# Mutating a helical minibinder against a bacterial CN hydrolase domain protein

The starting design is a 64-residue minibinder that rests two helices against its target, a bacterial CN hydrolase domain-containing protein.

Target: MKIGLIQSQSHKGNIRHNIEQHKYWIDIAVAEKADLIVFPELSLTSYEPELAEKLALDQQNLGLSEFQQLSDRHQITIGIGLPTKSKSGIFISMVFFQPNLPYHIYSKQKLHPDEMPYFVAGDKMFVLTINDLKIAPAICYEGLQPEHAEKAMAYGADVYLASVAKPQQNVEKAFSHFSNIAVKYSIPVLMVNCIGHCDNFKSAGQTSIWDKNGLLIGQLDQSHEGILFYDTESQTSQQKHKGR

Starting design: MKSPKEIVEEIMANAREIYRKLMKIERKLKAGSDNEKARKIVRNLMDIVVDLLMELQELKEKLQ

Folding the sequences together gives this model.
């Protein structure tokens, strides 16, 4: 199957504008016959912990049916980042819209200390299944915690997919860690990062793919929007830049 | 009949409220006259609340 990783730049706090940008990338992924498209951490709002309370969407009524409609129509699974809320508090979530299935909300289980004043931790591991392939999502900081990958493997993960918002120094640390996960478990590891301003840092892009041997087989640059595709059958990558 | 885990969750919610109030104080001090020592104290208190949340999260994870 074909997985698209979106290196995007979100408009700070502007959900309506960001929805249109997500639809732009979904159209490209559909034309390229992707089975799954995944956006960076908190892509619908930008990474803005201080705005999360204002921007968080109710887990019981997200108001995002247009993504479910796109998923159904084009038979593509769509993973979007956003803050979600329940009576328990505000979560950093990935929402997966699945063809002719209810959407699933995965919430970040291991928060960075700087996130703890704004968000509560999720408590349930999730593994996405597409055509018998099992994809374990990880959200940023938790993807660097060995326990998260270990639990993902216990759930039968075939692919480890990290959705992040990371500046240059943090993305470099992540490269070594994700390569090591790929080698340790003999699975491909995918990282999708955004670009542009995030809270108090600039995100460094460099969306990347490591194969099961820990070899970097694809990487976007640090400053341009684009999409990086991974083909699980051929174990190859292909990229496309915005402006086409 | 709240469980220990539920009590920890309530304490964490209260700690987040304390953090929000400290942020309000920090913003008001920036808008006024120079208050460097007071701003430093507020930042230190905010850091203490983050440390408290980290410990409470660890405690919550050890409770069943």
């Amino acid at each position: 199957m074909k997985i698209g990783l979106i290196q995007s730049q979100s408009h700070k706090g502007n959900i309506r504008h960001n929805i249109e940008q997500h639809k732009y990338w979904i159209d490209i992924a559909v034309a390229e016959k992707a089975d799954l498209i995944v956006f960076p951490e908190l892509s619908l709002t930008s990474y803005e912990p201080e705005l999360a309370e204002k921007l968080a969407l109710d887990q019981q009524n997200l108001g995002l049916s247009e993504f479910q409609q796109l998923s159904d129509r084009h038979q593509i699974t769509i993973g979007i980042g956003l803050p979600t809320k329940s009576k328990s508090g505000i979560f950093i979530s990935m929402v997966f819209f699945q063809p002719n299935l209810p959407y699933h909300i995965y919430s970040k289980q291991k928060l960075h200390p700087d996130e703890m004043p704004y968000f509560v931790a999720g408590d349930k591991m999730f593994v996405l299944t597409i055509n018998d392939l099992k994809i374990a999502p990880a959200i940023c900081y938790e993807g660097l915690q060995p326990e998260h990958a270990e639990k993902a493997m216990a759930y039968g993960a075939d692919v480890y997919l990290a959705s992040v918002a990371k500046p240059q120094q943090n993305v470099e640390k992540a490269f070594s860690h994700f390569s090591n996960i790929a080698v340790k478990y003999s699975i491909p590891v995918l990282m999708v990062n955004c670009i542009g301003h995030c809270d108090n840092f600039k995100s460094a892009g460099q969306t990347s793919i490591w194969d099961k041997n820990g070899l970097l087989i694809g990487q976007l640059d640090q400053s341009h929007e684009g999409i990086l595709f991974y083909d699980t059958e051929s174990q190859t990558s292909q990229q496309k830049h915005k402006g086409r | 009949m709240k469980s220990p885990k539920e009590i920890v969750e309530e304490i964490m919610a209260n700690a987040r409220e304390i953090y929000r109030k400290l942020m309000k104080i920090e913003r008001k001090l920036k808008a006024g006259s120079d208050n460097e020592k007071a701003r430093k104290i507020v930042r230190n208190l905010m850091d203490i609340v983050v440390d408290l949340l980290m410990e409470l999260q660890e405690l919550k994870e050890k409770l069943q």

On binder helix 1, Arg16, Tyr19 and Met23 cover the target's Pro117, Tyr118 and their neighbors, while Arg27 pairs with target Glu50. On helix 2, Val50, Leu53, Met54 and Gln57 gather around target Pro113, Met116 and Pro117, and Glu61 pairs with target Lys110.

All structures and binding outcomes here are computed, not measured. Each step mutates the reference, the best design so far, and its mutations are kept only if they improve on it.

## Met23Gln + Val50Phe

Binder Met23 lies against target Glu50 and Tyr118, and binder Val50 against target Pro113 and Pro117. Is this variant worth synthesizing for tighter binding?

No, it is predicted to bind far worse, and no reliable binding position emerges. Glutamine may be too polar for its site, or phenylalanine too bulky.

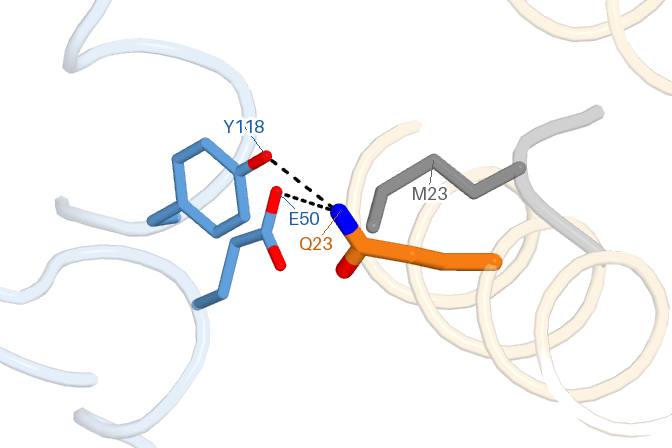
Met23Gln beside target Glu50 and Tyr118, with the old side chain gray, the new one orange and target residues blue. Only one of the repeated predictions is pictured each time, with dashes for its possible hydrogen bonds; the discussion ignores those that don't recur across predictions.

## Arg20Lys + Asn44Gly

Arg20 only grazes target Glu53, and Asn44 has no lasting target contact. Is this an improvement over the reference?

Yes, a predicted improvement, and it becomes the reference. Lys20 forms a salt bridge with target Glu53, while Gly44 stays clear of the target. The bridge plausibly explains the gain, though neither mutation is tested alone.

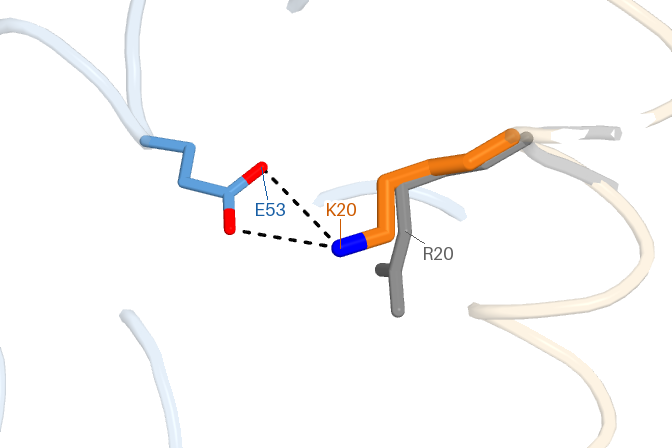
Arg20Lys beside target Glu53.

## Lys20Glu + Glu61Lys

Lys20 pairs with target Glu53, and Glu61 with target Lys110. Does reversing both charges make a better or a worse binder?

A far worse one, by prediction, with no dependable placement on the target. Each new side chain would face a like charge, probably turning attraction into repulsion.

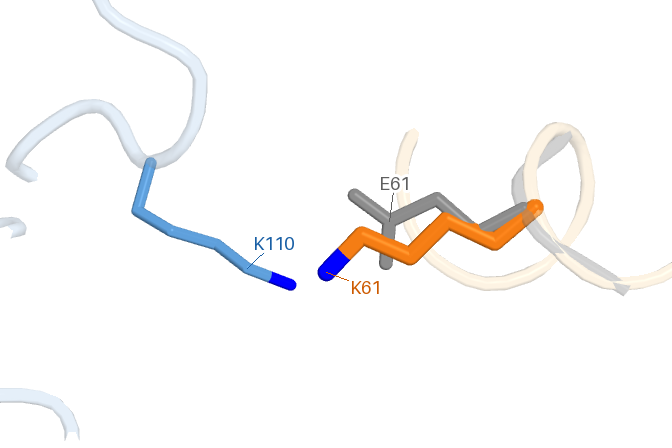
Glu61Lys beside target Lys110.

## Met23Leu + Arg27Lys

Met23 touches target Glu50 and Tyr118, and Arg27 forms a salt bridge with that same glutamate. Do these mutations help or hurt?

They help predicted binding, and both enter the reference. Lys27 preserves the bridge, and Leu23 rests against target Glu50. Leucine suits helices and is less flexible than methionine, but the contacts alone do not explain the gain.

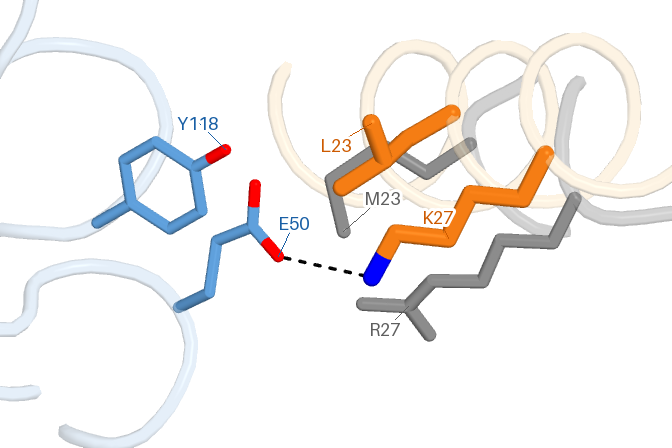
Met23Leu + Arg27Lys beside target Glu50 and Tyr118.

## Lys5Phe + Arg16Lys

Lys5 just brushes target Asp123. Arg16 hydrogen-bonds to the backbone of target Met116 and Phe119 and leans on target Pro117 and Val120. Does this pair raise binding?

It doesn't; predicted binding falls. Phe5 finds no stable partner. Lys16 keeps target Pro117 and Phe119 but loses Met116 and Val120, probably because an amine cannot span backbone oxygens as arginine's broad guanidinium group does.

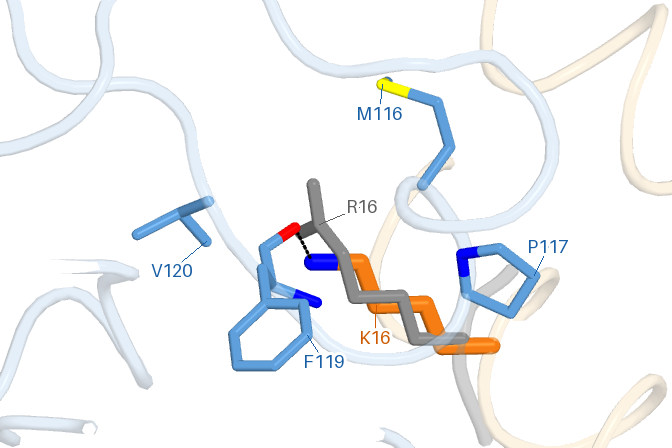
Arg16Lys beside target Met116, Pro117, Phe119 and Val120.

## Arg16Leu + Tyr19Met

Arg16 grips the target backbone, and Tyr19 covers target Pro117 and Tyr118. Would this variant be worth making?

No, its computed binding is far worse, and its position is uncertain. Leucine's side chain cannot donate hydrogen bonds, and methionine lacks a flat ring to lay against proline. Either loss could matter.

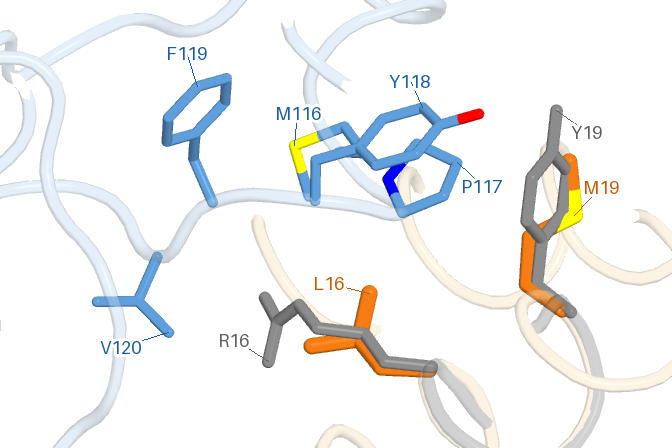
Arg16Leu + Tyr19Met near target Met116, Pro117, Tyr118, Phe119 and Val120, with the variant laid onto the earlier design's pose.

## Leu53Phe + Gln57Arg

Leu53 sits against target Met116 and Pro117, and Gln57 also touches that methionine. Does the variant improve on the reference?

No, it is a large predicted step backward, without a convincing bound arrangement. Both replacements are bigger and may crowd target Met116, and arginine adds charge beside a nonpolar side chain.

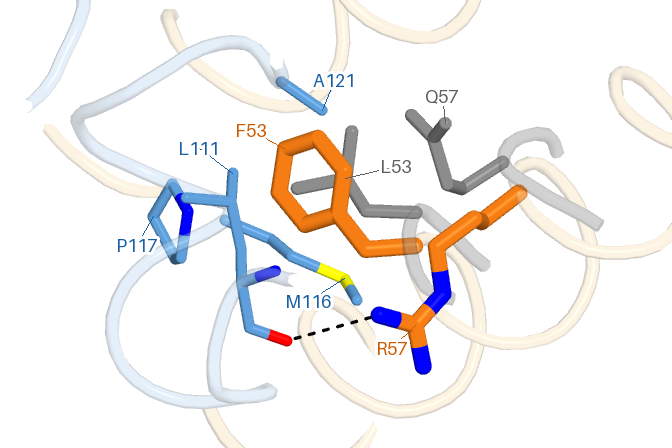
Leu53Phe + Gln57Arg near target Leu111, Met116, Pro117 and Ala121.

## Tyr19Trp + Gln57Phe

Tyr19 contacts target Pro117 and Tyr118, while Gln57 contacts target Met116. Is the result a better or a worse binder?

A worse one, as modelled. Trp19 keeps tyrosine's partners and adds a hydrogen bond to target Tyr118, and Phe57 touches target Met116 and Ala121. These added contacts leave the decline unexplained.

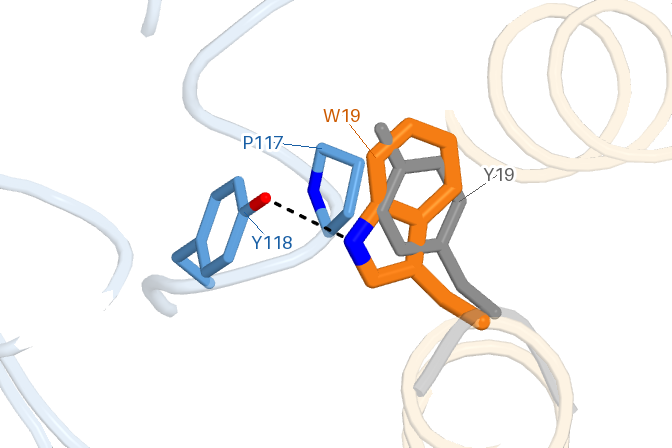
Tyr19Trp beside target Pro117 and Tyr118.

## Lys27Tyr + Leu53Met

Lys27 pairs with target Glu50, and Leu53 nestles against target Met116 and Pro117. Will this pair help or hurt?

It hurts predicted binding badly, leaving no trustworthy model of the complex. Uncharged tyrosine cannot form the salt bridge, and methionine may fit less snugly than branched leucine.

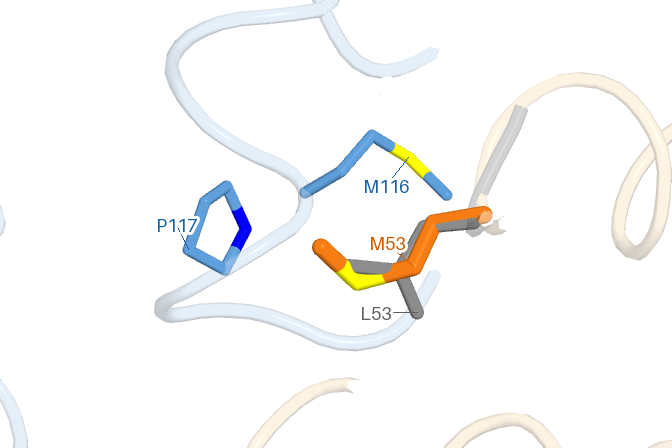
Leu53Met beside target Met116 and Pro117.

## Tyr19Phe + Val50Ala

Binder Tyr19 meets target Pro117 and Tyr118, and binder Val50 spans target Pro113 and Pro117. Does trimming both raise binding?

No, it lowers computed binding. Phe19 retains tyrosine's partners, but Ala50 no longer reaches target Pro113. That gap is a likely cause, although the missing hydroxyl could contribute.

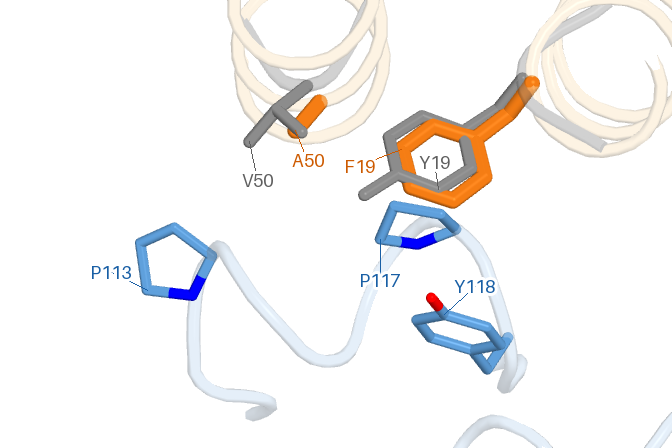
Tyr19Phe + Val50Ala beside target Pro113, Pro117 and Tyr118.

## Arg16Lys + Lys20Ile

Arg16 bonds to the backbone of target Met116 and Phe119, and Lys20 pairs with target Glu53. Is this variant worth synthesizing?

No, it is expected to bind far worse. Lys16 again loses target Met116 and Val120, while Ile20 trades the salt bridge for contact with target Tyr118. The drop exceeds that of Lys5Phe + Arg16Lys, suggesting that the bridge matters.

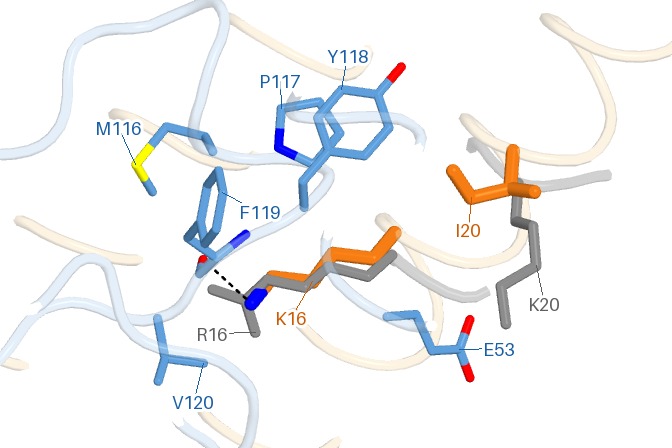
Arg16Lys + Lys20Ile near target Glu53, Met116, Pro117, Tyr118, Phe119 and Val120.

## Arg16Lys + Leu23Lys

Arg16 holds the target backbone, and Leu23 adjoins target Glu50. Are lysines here an improvement?

No, the prediction is a step backward, and the binder shifts. Lys23 touches target Glu50 and Tyr118 and pairs with target Asp199. Lys16 touches target Met116 and Pro117 but makes no backbone hydrogen bonds. Binder Lys20 leaves target Glu53 for Pro117, and helix 2 loses some packing. The new bridge apparently cannot offset these losses.

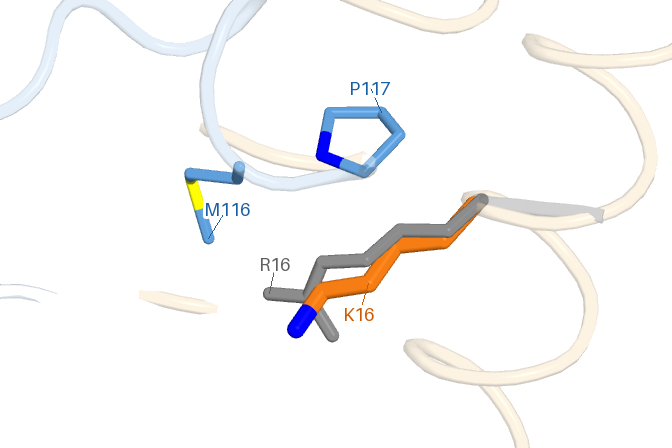
Arg16Lys beside target Met116 and Pro117, with the old binder laid onto the new pose.

## Arg16Leu + Leu53Met

Arg16 bonds to the target backbone, and Leu53 covers target Met116 and Pro117. Does this pair make the binder better or worse?

Far worse, by prediction, and the binder moves. Leu16 touches target Met116 and Pro117 without hydrogen bonding, and Met53 meets target Pro113 instead. Binder Lys20 loses its bridge, and binder Glu61 comes near the like-charged target Glu147. The original side chains probably help hold the binder in register.

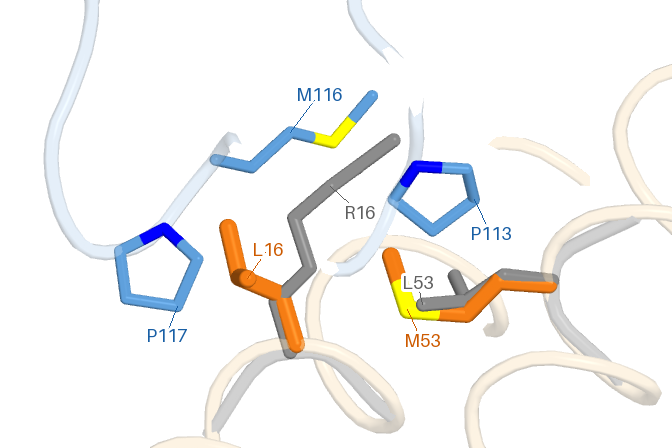
Arg16Leu + Leu53Met near target Pro113, Met116 and Pro117, with the old binder laid onto the new pose.

## Lys27Gln + Lys60Arg

Lys27 forms a salt bridge with target Glu50, and Lys60 skims target Ala121. Do the mutations help or hurt?

They hurt modelled binding severely. Arg60 remains just as peripheral, while neutral Gln27 scarcely reaches target Glu50. The lost bridge is the likelier cause.

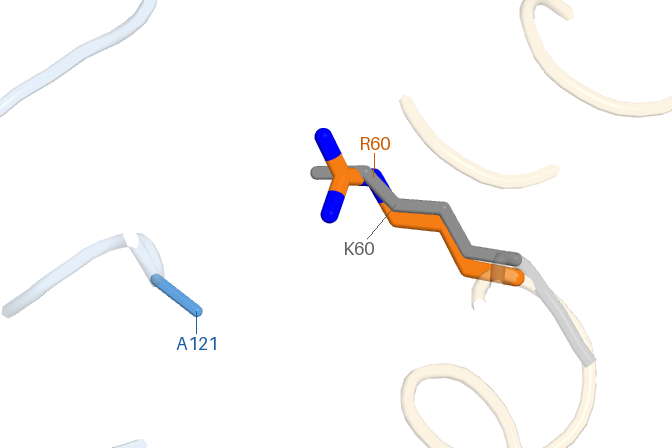
Lys60Arg beside target Ala121.

## Leu23Ile + Lys27Arg

Leu23 rests on target Glu50, and Lys27 pairs with its charge. Do these conservative swaps raise binding?

They don't; predicted binding drops. Arg27 keeps the bridge, while Ile23 touches target Tyr118 instead of Glu50. Isoleucine branches closer to the backbone and may fit less well, but the return to arginine could also count.

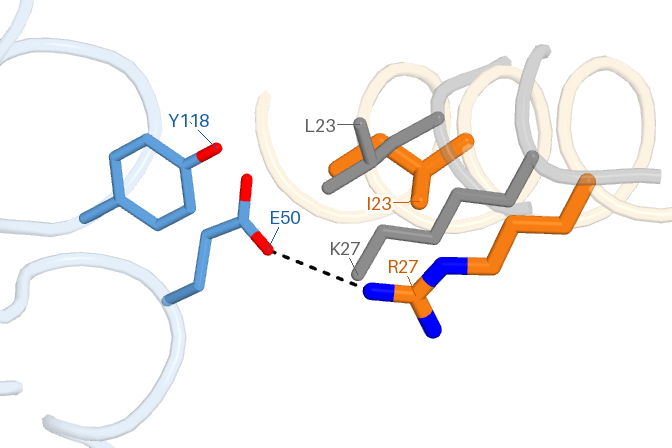
Leu23Ile + Lys27Arg beside target Glu50 and Tyr118.

## Arg43Lys + Asp51Ile

Arg43 and Asp51, on binder helix 2, have no persistent target contacts. Is this variant worth making for tighter binding?

Yes, it is predicted to bind better and becomes the reference. Neither Lys43 nor Ile51 engages the target, so contacts do not explain the gain. Removing aspartate, a poor helix former, might steady the helix.

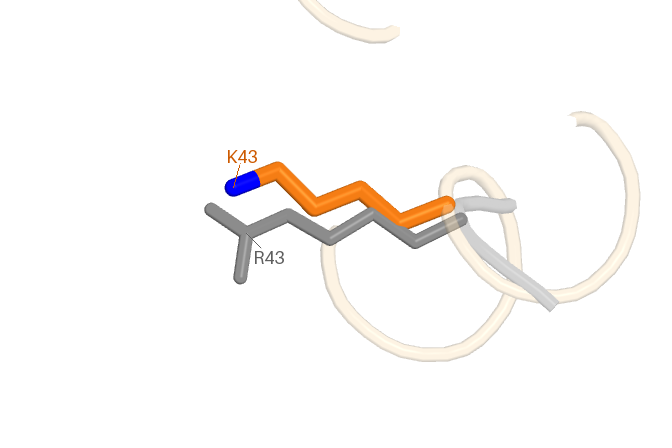
Arg43Lys, with no target residue close enough to be drawn.

## Met54Leu + Gln57Ile

Met54 lies across target Pro113 and Met116, and Gln57 flanks that methionine. Does this variant improve on the reference?

No, it is a major predicted setback, with no credible docking position. The branched replacements may lack the reach and flexibility to fit around target Met116.

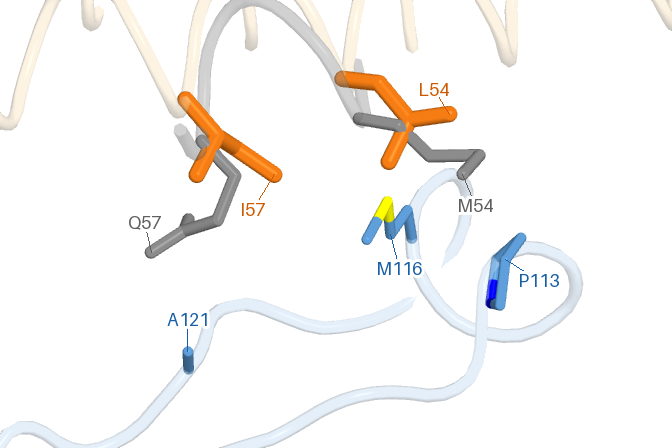
Met54Leu + Gln57Ile near target Pro113, Met116 and Ala121.

## What this target wants from a binder

The best design carries Arg20Lys + Met23Leu + Arg27Lys + Arg43Lys + Asn44Gly + Asp51Ile. It has a confidently modelled interface and is predicted to bind far better than the start.

Final design: MKSPKEIVEEIMANAREIYKKLLKIEKKLKAGSDNEKARKIVKGLMDIVVILLMELQELKEKLQ

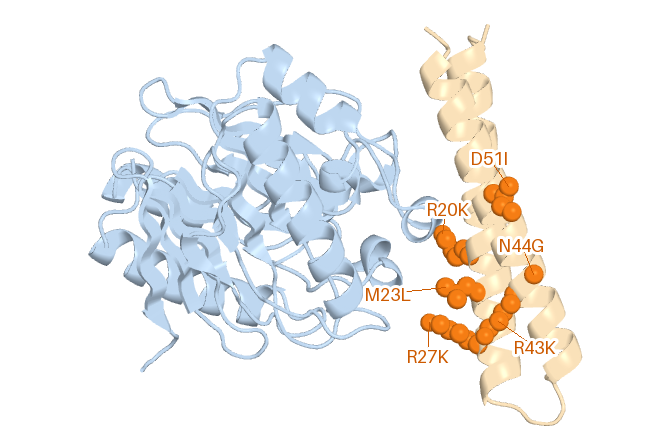
The whole final complex, with the target pale blue, the binder pale orange and side chains that differ from the start as orange spheres.

Because mutations come in pairs, each positional preference is an inference. On binder helix 1, the predictions favor Arg16 for hydrogen bonds to the target backbone and Tyr19 over target Pro117 and Tyr118. They also favor nonpolar Leu23, which touches both target Glu50 and Tyr118 in the final model. On helix 2, they favor medium-sized nonpolar Val50, Leu53 and Met54 around target Pro113, Met116 and Pro117, with neutral Gln57 alongside.

Around this core, the predictions favor complementary charges: binder Lys20 with target Glu53, binder Lys27 with target Glu50, and binder Glu61 with target Lys110. They argue against neutralizing the two lysines, reversing these charges, replacing Arg16, or enlarging or shrinking the core side chains, even when a replacement adds contacts.